# Reading a Mixed-Charge Groove: A Nanobody Against a Rho-Binding Antiterminator

How does one small binder satisfy a surface that is greasy in one place and charged in the next? The target is the Rho-binding antiterminator from Undibacterium, and the binder is a nanobody. Every structure and every outcome below is computed by a structural model; they are plausible predictions, and none has been measured.

Target: MNNTPENTYRSVNCEFHDVLEALATRRQRCVLVYLAEDGSTQTCEALITDVYAKAGADYLRLDNASELRLDRLLQVDGERPEQFELRFPNR

Starting nanobody, numbered sequentially along the chain: QVQLQESGGGLVQAGGSLRLSCAASGTDFEFFPVGWYRQAPGKERELVAGIASDDRTKYADSVKGRFTISRDNAKNTVYLQMNSLKPEDTAVYYCAVIITYFYRDSEEEVYWGQGTQVTVSS

Structure prediction before any mutation:
Amino acid sequence: MNNTPENTYRSVNCEFHDVLEALATRRQRCVLVYLAEDGSTQTCEALITDVYAKAGADYLRLDNASELRLDRLLQVDGERPEQFELRFPNR
Amino acid sequence: QVQLQESGGGLVQAGGSLRLSCAASGTDFEFFPVGWYRQAPGKERELVAGIASDDRTKYADSVKGRFTISRDNAKNTVYLQMNSLKPEDTAVYYCAVIITYFYRDSEEEVYWGQGTQVTVSS
């Protein structure tokens, strides 16, 4: 850490965080669309087993034991950020 | 990473038609809103037509009834069918994919194509 720039993490909005917690509580399998490290979109079907904070960021734990940082999620079971606010910016 | 490539522009006489295409790599248009924008000399870039991931569409008033946006997810391509073209439609046309995140304080992340020129002669 001392020799590398800090990565910026931006928290997800609370409405979406609530959706994730509900899916985890109900143990409901869901389709996740997310950004991979190479910038491509990826899709998987998984059970969310935990939603937690670590080192200043929020994560999902999935039933295949993998971990996904919340700021890389794009859709969960068809819920999309643009459902809450759809804009076509000019810039 | 995300790359967009427009094609289909050119010179056309007033009243004519053109079909613009925007092909994407590094992302899937199925999951994100895509917009066609245009910028004429001396003017600000403006939205012409947009299509959301759930297929809701928006059109600028100046193009309603003449332009149609559509998406072919199998080809990862968005189209703009432009009919009844007018000299006022002359502009560089850009496609853009709008990646919205669940961040509370973030703006959208917008990826732009390089643009394609449309020139409508009178």

The target site mixes three surfaces. L35, L74, F84, L86 and F88 offer nonpolar patches. R10, R69, R80 and R87 bring positive charge, with D71 as a negative spot among them. G39 and T41 lie on a strand with exposed polar groups. A binder must match each patch without burying a charge unpaired. At the outset, the model cannot place the starting nanobody reliably, so its contacts are unknown.

## 1. Positions 32 and 110

The first mutant carries F to K at position 32 (CDR1) and Y for V at position 110 (CDR3). It is less likely to bind, by the model, and the working design stays as it was. Neither version has a trustworthy placement, so contacts cannot explain the result. The pair also leaves open which mutation matters.

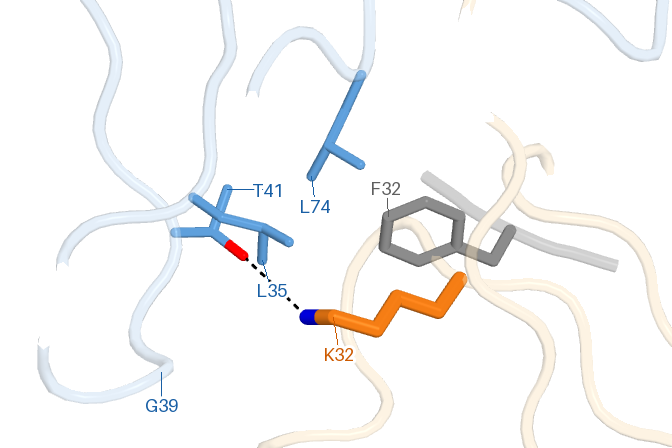
F to K at position 32, near target residues L35, G39, T41 and L74; old side chain gray, new one orange, target blue. In every panel, a dashed line is a polar contact in that particular model; some don't hold up in repeat predictions, and the text doesn't count them.

## 2. Positions 31 and 32

Two neighboring CDR1 mutations come together: F to S at position 31 and F to I at position 32. The calculation disfavors this mutant, and the working design is retained. Both remove an aromatic ring, but with no dependable pose before or after, the cause stays open.

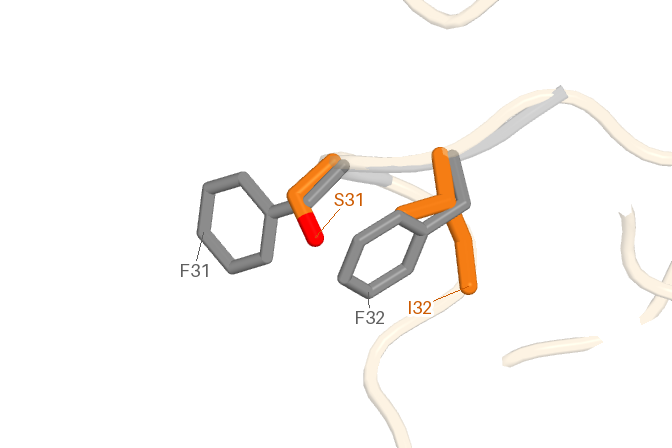
F to S at position 31 and F to I at position 32, with the old binder laid onto the new pose.

## 3. Positions 100 and 102

In CDR3, T becomes S at position 100 and F becomes N at position 102. Predicted affinity increases, and this mutant becomes the working design. A usable pose now appears. N102 rests against the target's D71, pairs with it backbone to backbone, and sends a side-chain hydrogen bond to the backbone of L73. S100 only grazes L35. Probably a polar amide suits this spot better than a bulky nonpolar ring, though the two mutations are not separated.

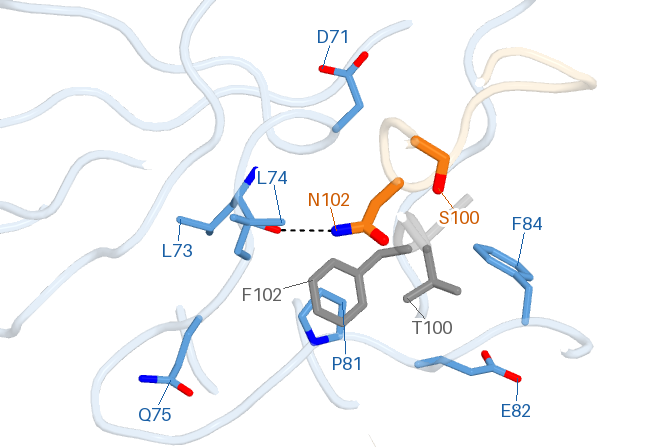
F to N at position 102 and T to S at position 100, with target residues including D71, L73, L74 and P81.

## 4. Positions 28 and 102

The next mutant has D to V at position 28 (CDR1) and N to T at position 102. It is predicted to bind much worse, so the working design does not change. Before, D28 hydrogen-bonds to the target's T41 and N102 holds D71 and L73. Afterward the model finds no reliable placement. Losing the charge at 28 and the amide at 102 may both contribute; the pair cannot say how much each does.

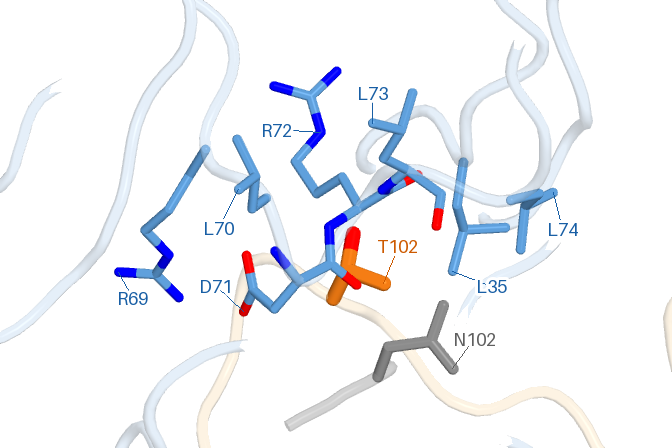
N to T at position 102, the variant laid onto the earlier pose, near target residues L35, R69, D71, L73 and L74.

## 5. Positions 103 and 104

Here Y becomes W at position 103 and R becomes I at position 104, both in CDR3. By the score the mutant is inferior, and it is set aside. Y103 had paired with the backbone of the target's R10 through its own backbone and lain against R10, S11, V12, D71 and P81; W103 moves to V12, F16 and L73. R104 had a salt bridge with D71, despite R69 nearby, while I104 makes only nonpolar contact with R10 and D71. The lost charge pairing is a likely cost, but the mutations are joined.

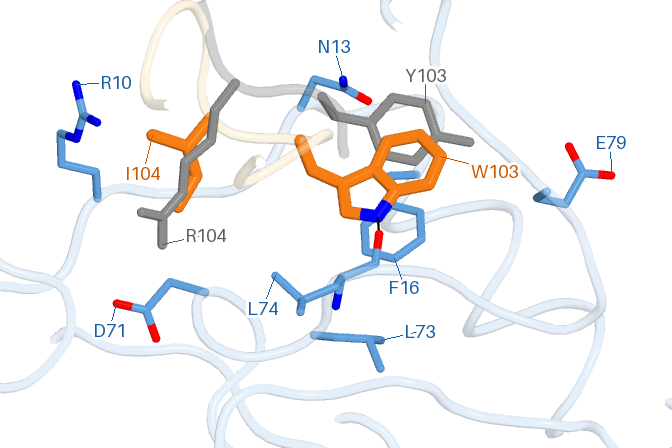
Y to W at position 103 and R to I at position 104, the old binder laid onto the new pose, near target residues R10, F16, D71 and L73.

## 6. Positions 30 and 106

This mutant combines E to G at position 30 (CDR1) with S to N at position 106 (CDR3). The calculation disfavors it strongly, and the working design stands. E30 had formed a salt bridge with the target's R80, plus a hydrogen bond from its own backbone. S106 had no lasting contact. Glycine cannot supply the charge, a probable reason for the loss, though N106 was never tested alone.

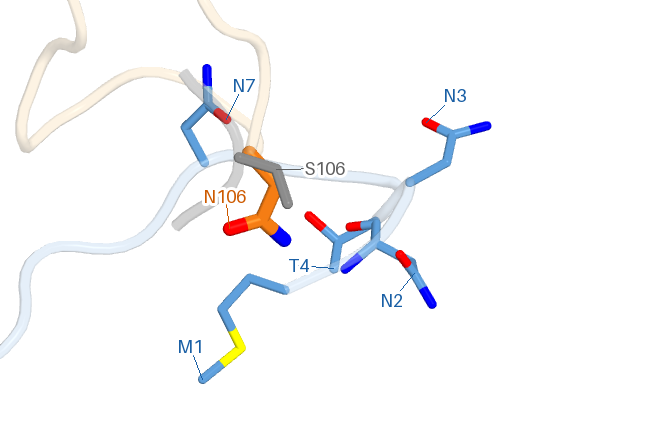
S to N at position 106, the variant laid onto the earlier pose, near target residues M1, N2, N3, T4 and N7.

## 7. Positions 103 and 109

Y gives way to N at position 103, and E to T at position 109, both in CDR3. The mutant is more likely to bind, by the model, and becomes the working design. Y103's broad contacts are exchanged for fewer, more polar ones: N103 hydrogen-bonds to the target's D71 and to the backbone of T8, and still rests on R10. T109 gains contact with M1. A small amide plausibly fits this polar corner, but T109 may share the credit.

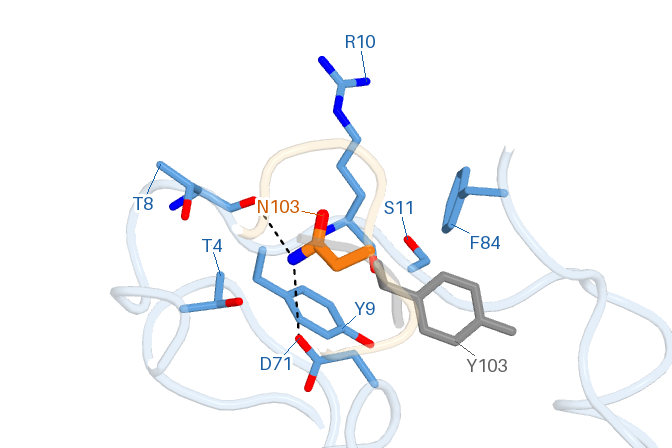
Y to N at position 103, near target residues T8, R10, S11, D71 and F84.

## 8. Positions 28 and 105

Next come D to T at position 28 and D to Y at position 105 (CDR3). Predicted affinity decreases, and the mutant is not carried forward. T28 keeps hold of the target's T41, now through a backbone hydrogen bond and side-chain packing. D105, however, had a salt bridge with R10, and Y105 has no lasting contact. The missing negative charge is the likelier cost. E30 also trades its backbone hydrogen bond to R80 for packing.

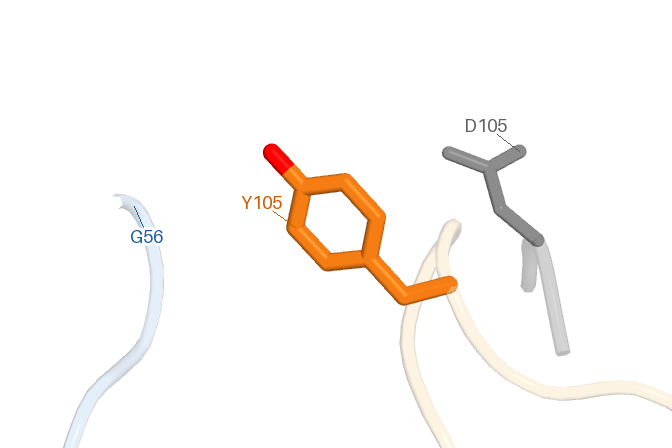
D to Y at position 105, the old binder laid onto the new pose, near target residue G56.

## 9. Positions 34 and 98

Two subtle mutations, V to I at position 34 (CDR1) and I to L at position 98 (CDR3), make the next mutant. It is predicted to bind worse; the working design remains. Position 34 grazes the target's F88 either way. I98 covers F88 and P89, whereas L98 keeps only P89, and N102 loses its backbone pairing with D71. A changed side-chain shape may disturb the fit, even with similar greasiness.

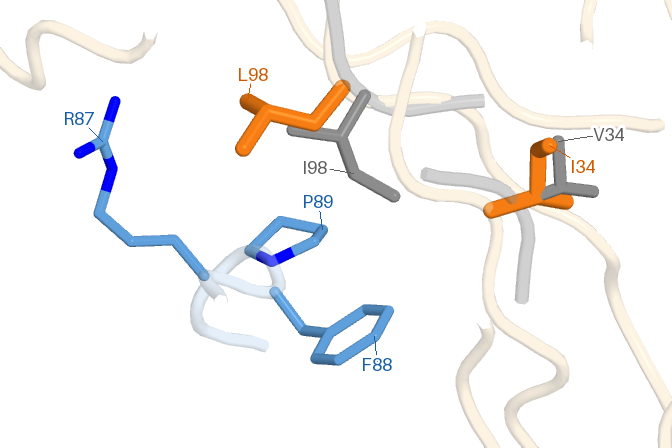
I to L at position 98 and V to I at position 34, near target residues R87, F88 and P89.

## 10. Position 103

A single mutation now tests N to D at position 103. The score ranks it as inferior, so N103 stays in the working design. The hydrogen bonds to the target's D71 and to the backbone of T8 disappear, along with the contact on R10; D103 merely lies against T8. An added negative charge probably sits poorly near D71, where a neutral amide is tolerated.

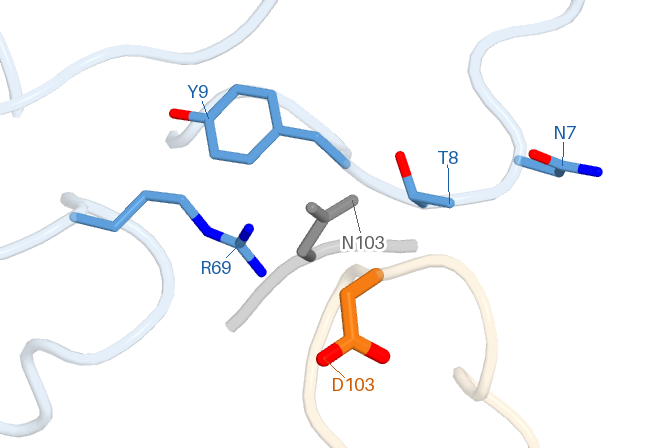
N to D at position 103, the old binder laid onto the new pose, near target residues N7, T8, Y9 and R69.

## 11. Positions 33 and 53

P to Y at position 33 (CDR1) joins S to K at position 53 (CDR2). The mutant is much less likely to bind, by the model, and is dropped. Yet local contacts grow: Y33 reaches L86, R87, F88 and the backbone of E85 on the target, and K53 covers Q83. Elsewhere, E30 loses its backbone hydrogen bond to R80 and I98 leaves F88. The larger side chains may crowd their neighbors, so more contact at one position need not help the whole.

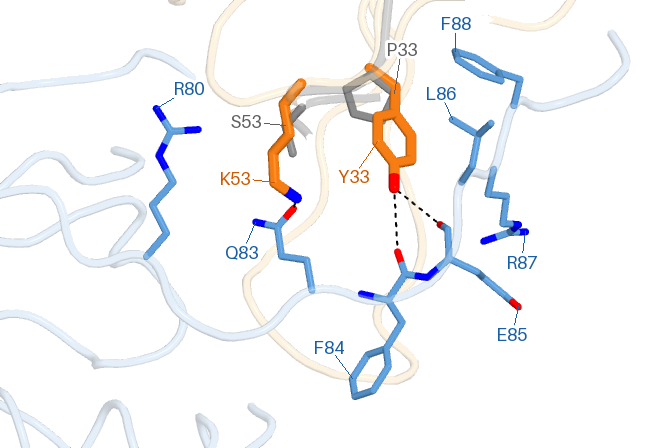
P to Y at position 33 and S to K at position 53, near target residues R80, Q83, E85, L86 and F88.

## 12. Positions 56 and 111

R to S at position 56 (CDR2) is paired with Y to L at position 111 (CDR3). Predicted affinity falls sharply, and the working design is kept. R56 and S56 alike graze the target's L86. Y111 had lightly touched D38 and G39, and L111 touches nothing lasting. Such faint contacts do not explain so large a drop.

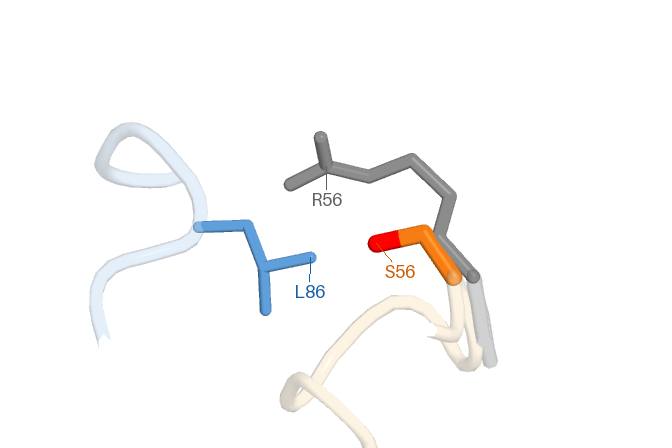
R to S at position 56, near target residue L86.

## 13. Positions 56 and 104

Now R becomes W at position 56 and D at position 104. This mutant is disfavored by the calculation, and both arginines remain. W56 gains packing on the target's F88. R104 had lain across R10 and F84, while D104 only brushes N7 and T8. The shorter side chain probably gives up useful reach, although the W mutation came along with it.

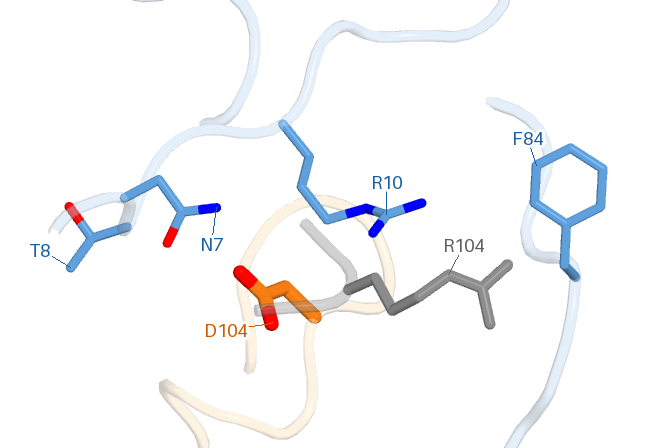
R to D at position 104, near target residues N7, T8, R10 and F84.

## 14. Positions 102 and 103

Both CDR3 asparagines change: N to I at position 102 and N to T at position 103. The result is far inferior by the score, and the working design holds. I102 turns to the target's F16, E79 and P81, and T103 to V12. The whole pose shifts: E30 loses its salt bridge with R80 and F31 leaves L74, while T27 gains T41. Removing two polar amides likely weakens the hold around D71, but their shares are unknown.

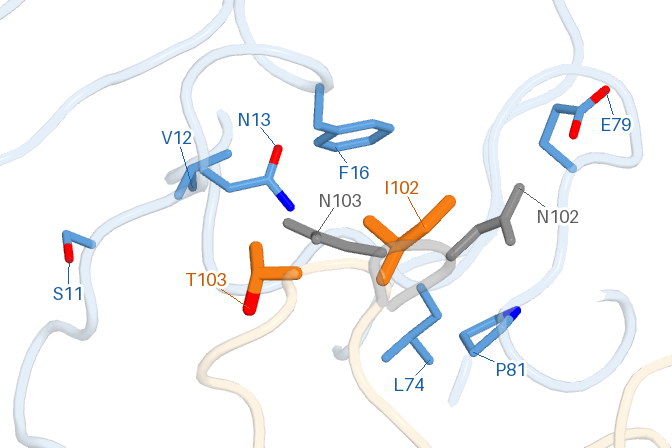
N to I at position 102 and N to T at position 103, the old binder laid onto the new pose, near target residues V12, F16, E79 and P81.

## 15. Position 29

F to I at position 29 (CDR1) is tested alone. It is favored by the calculation and enters the working design. Neither side chain has a lasting target contact. Nearby, T27 gains a side-chain hydrogen bond to the backbone of the target's G39, and I99 packs against G39. The benefit may be indirect, through the loop, but the contacts do not prove it.

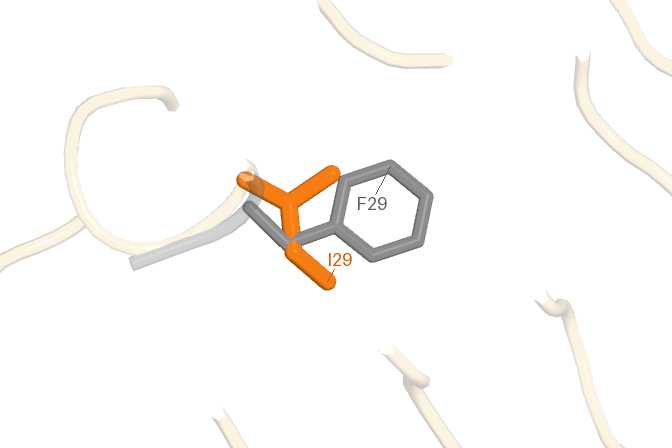
F to I at position 29, in CDR1 of the binder.

## 16. Position 32

The last mutant makes one mutation, F to Y at position 32. It is predicted to bind far worse, and F32 stays. F32 packs on the target's L35, T41 and L74; with Y32 the model no longer finds a dependable pose. The added hydroxyl probably suits this largely nonpolar pocket poorly.

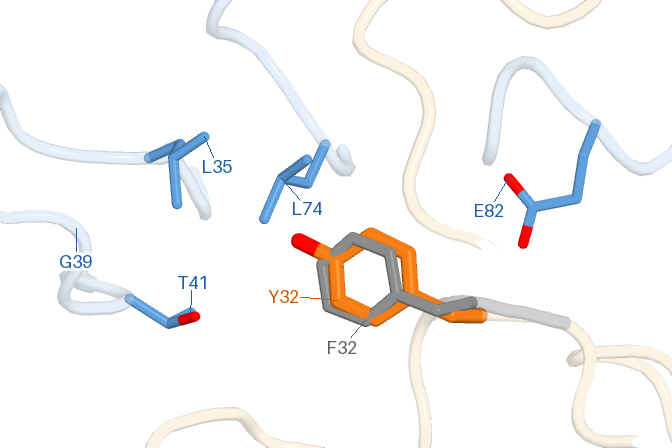
F to Y at position 32, near target residues L35, G39, T41, L74 and E82.

## The design that remains

The best design is the one carrying S100, N102, N103, T109 and I29. It is far superior to the start by the score, and its predicted pose is confident.

Final nanobody: QVQLQESGGGLVQAGGSLRLSCAASGTDIEFFPVGWYRQAPGKERELVAGIASDDRTKYADSVKGRFTISRDNAKNTVYLQMNSLKPEDTAVYYCAVIISYNNRDSEETVYWGQGTQVTVSS

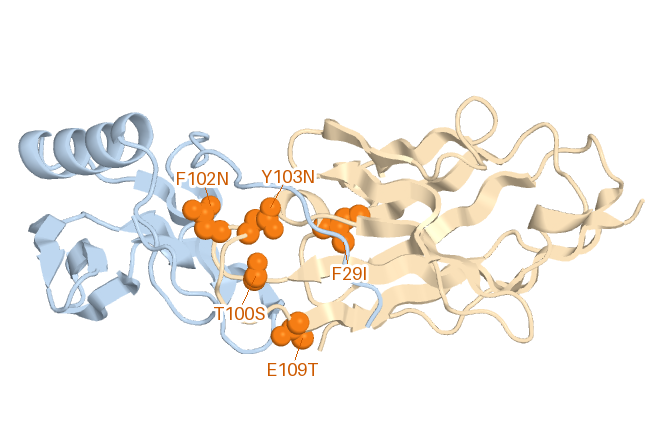
The whole final complex, target pale blue and binder pale orange, with the side chains that differ from the start as orange spheres.

## What this target wants from a binder

The predictions favor a nonpolar aromatic ring at position 32, set against the target's L35 and L74; even a hydroxyl is costly there. F31 extends this patch. I98 and P33 cover F88, and the joint tests give reason for caution about reshaping or enlarging them.

Charge should be matched. E30 pairs with R80, and E108 with R87. D28 holds T41 by a hydrogen bond. R104 spans Y9, R10 and F84, and both replacements tried there fare worse, though always alongside another mutation.

Near D71, the predictions favor amides. N102 is best kept, since T and I both lose in paired tests. At 103, N is preferred over D in a clean comparison, although N103 is not among the main contacts of the final pose. Position 29 favors I over F for reasons the contacts leave open.

Above all, avoid adding polarity to the nonpolar pocket, negative charge beside D71, or bulk that wins local contact while loosening the rest.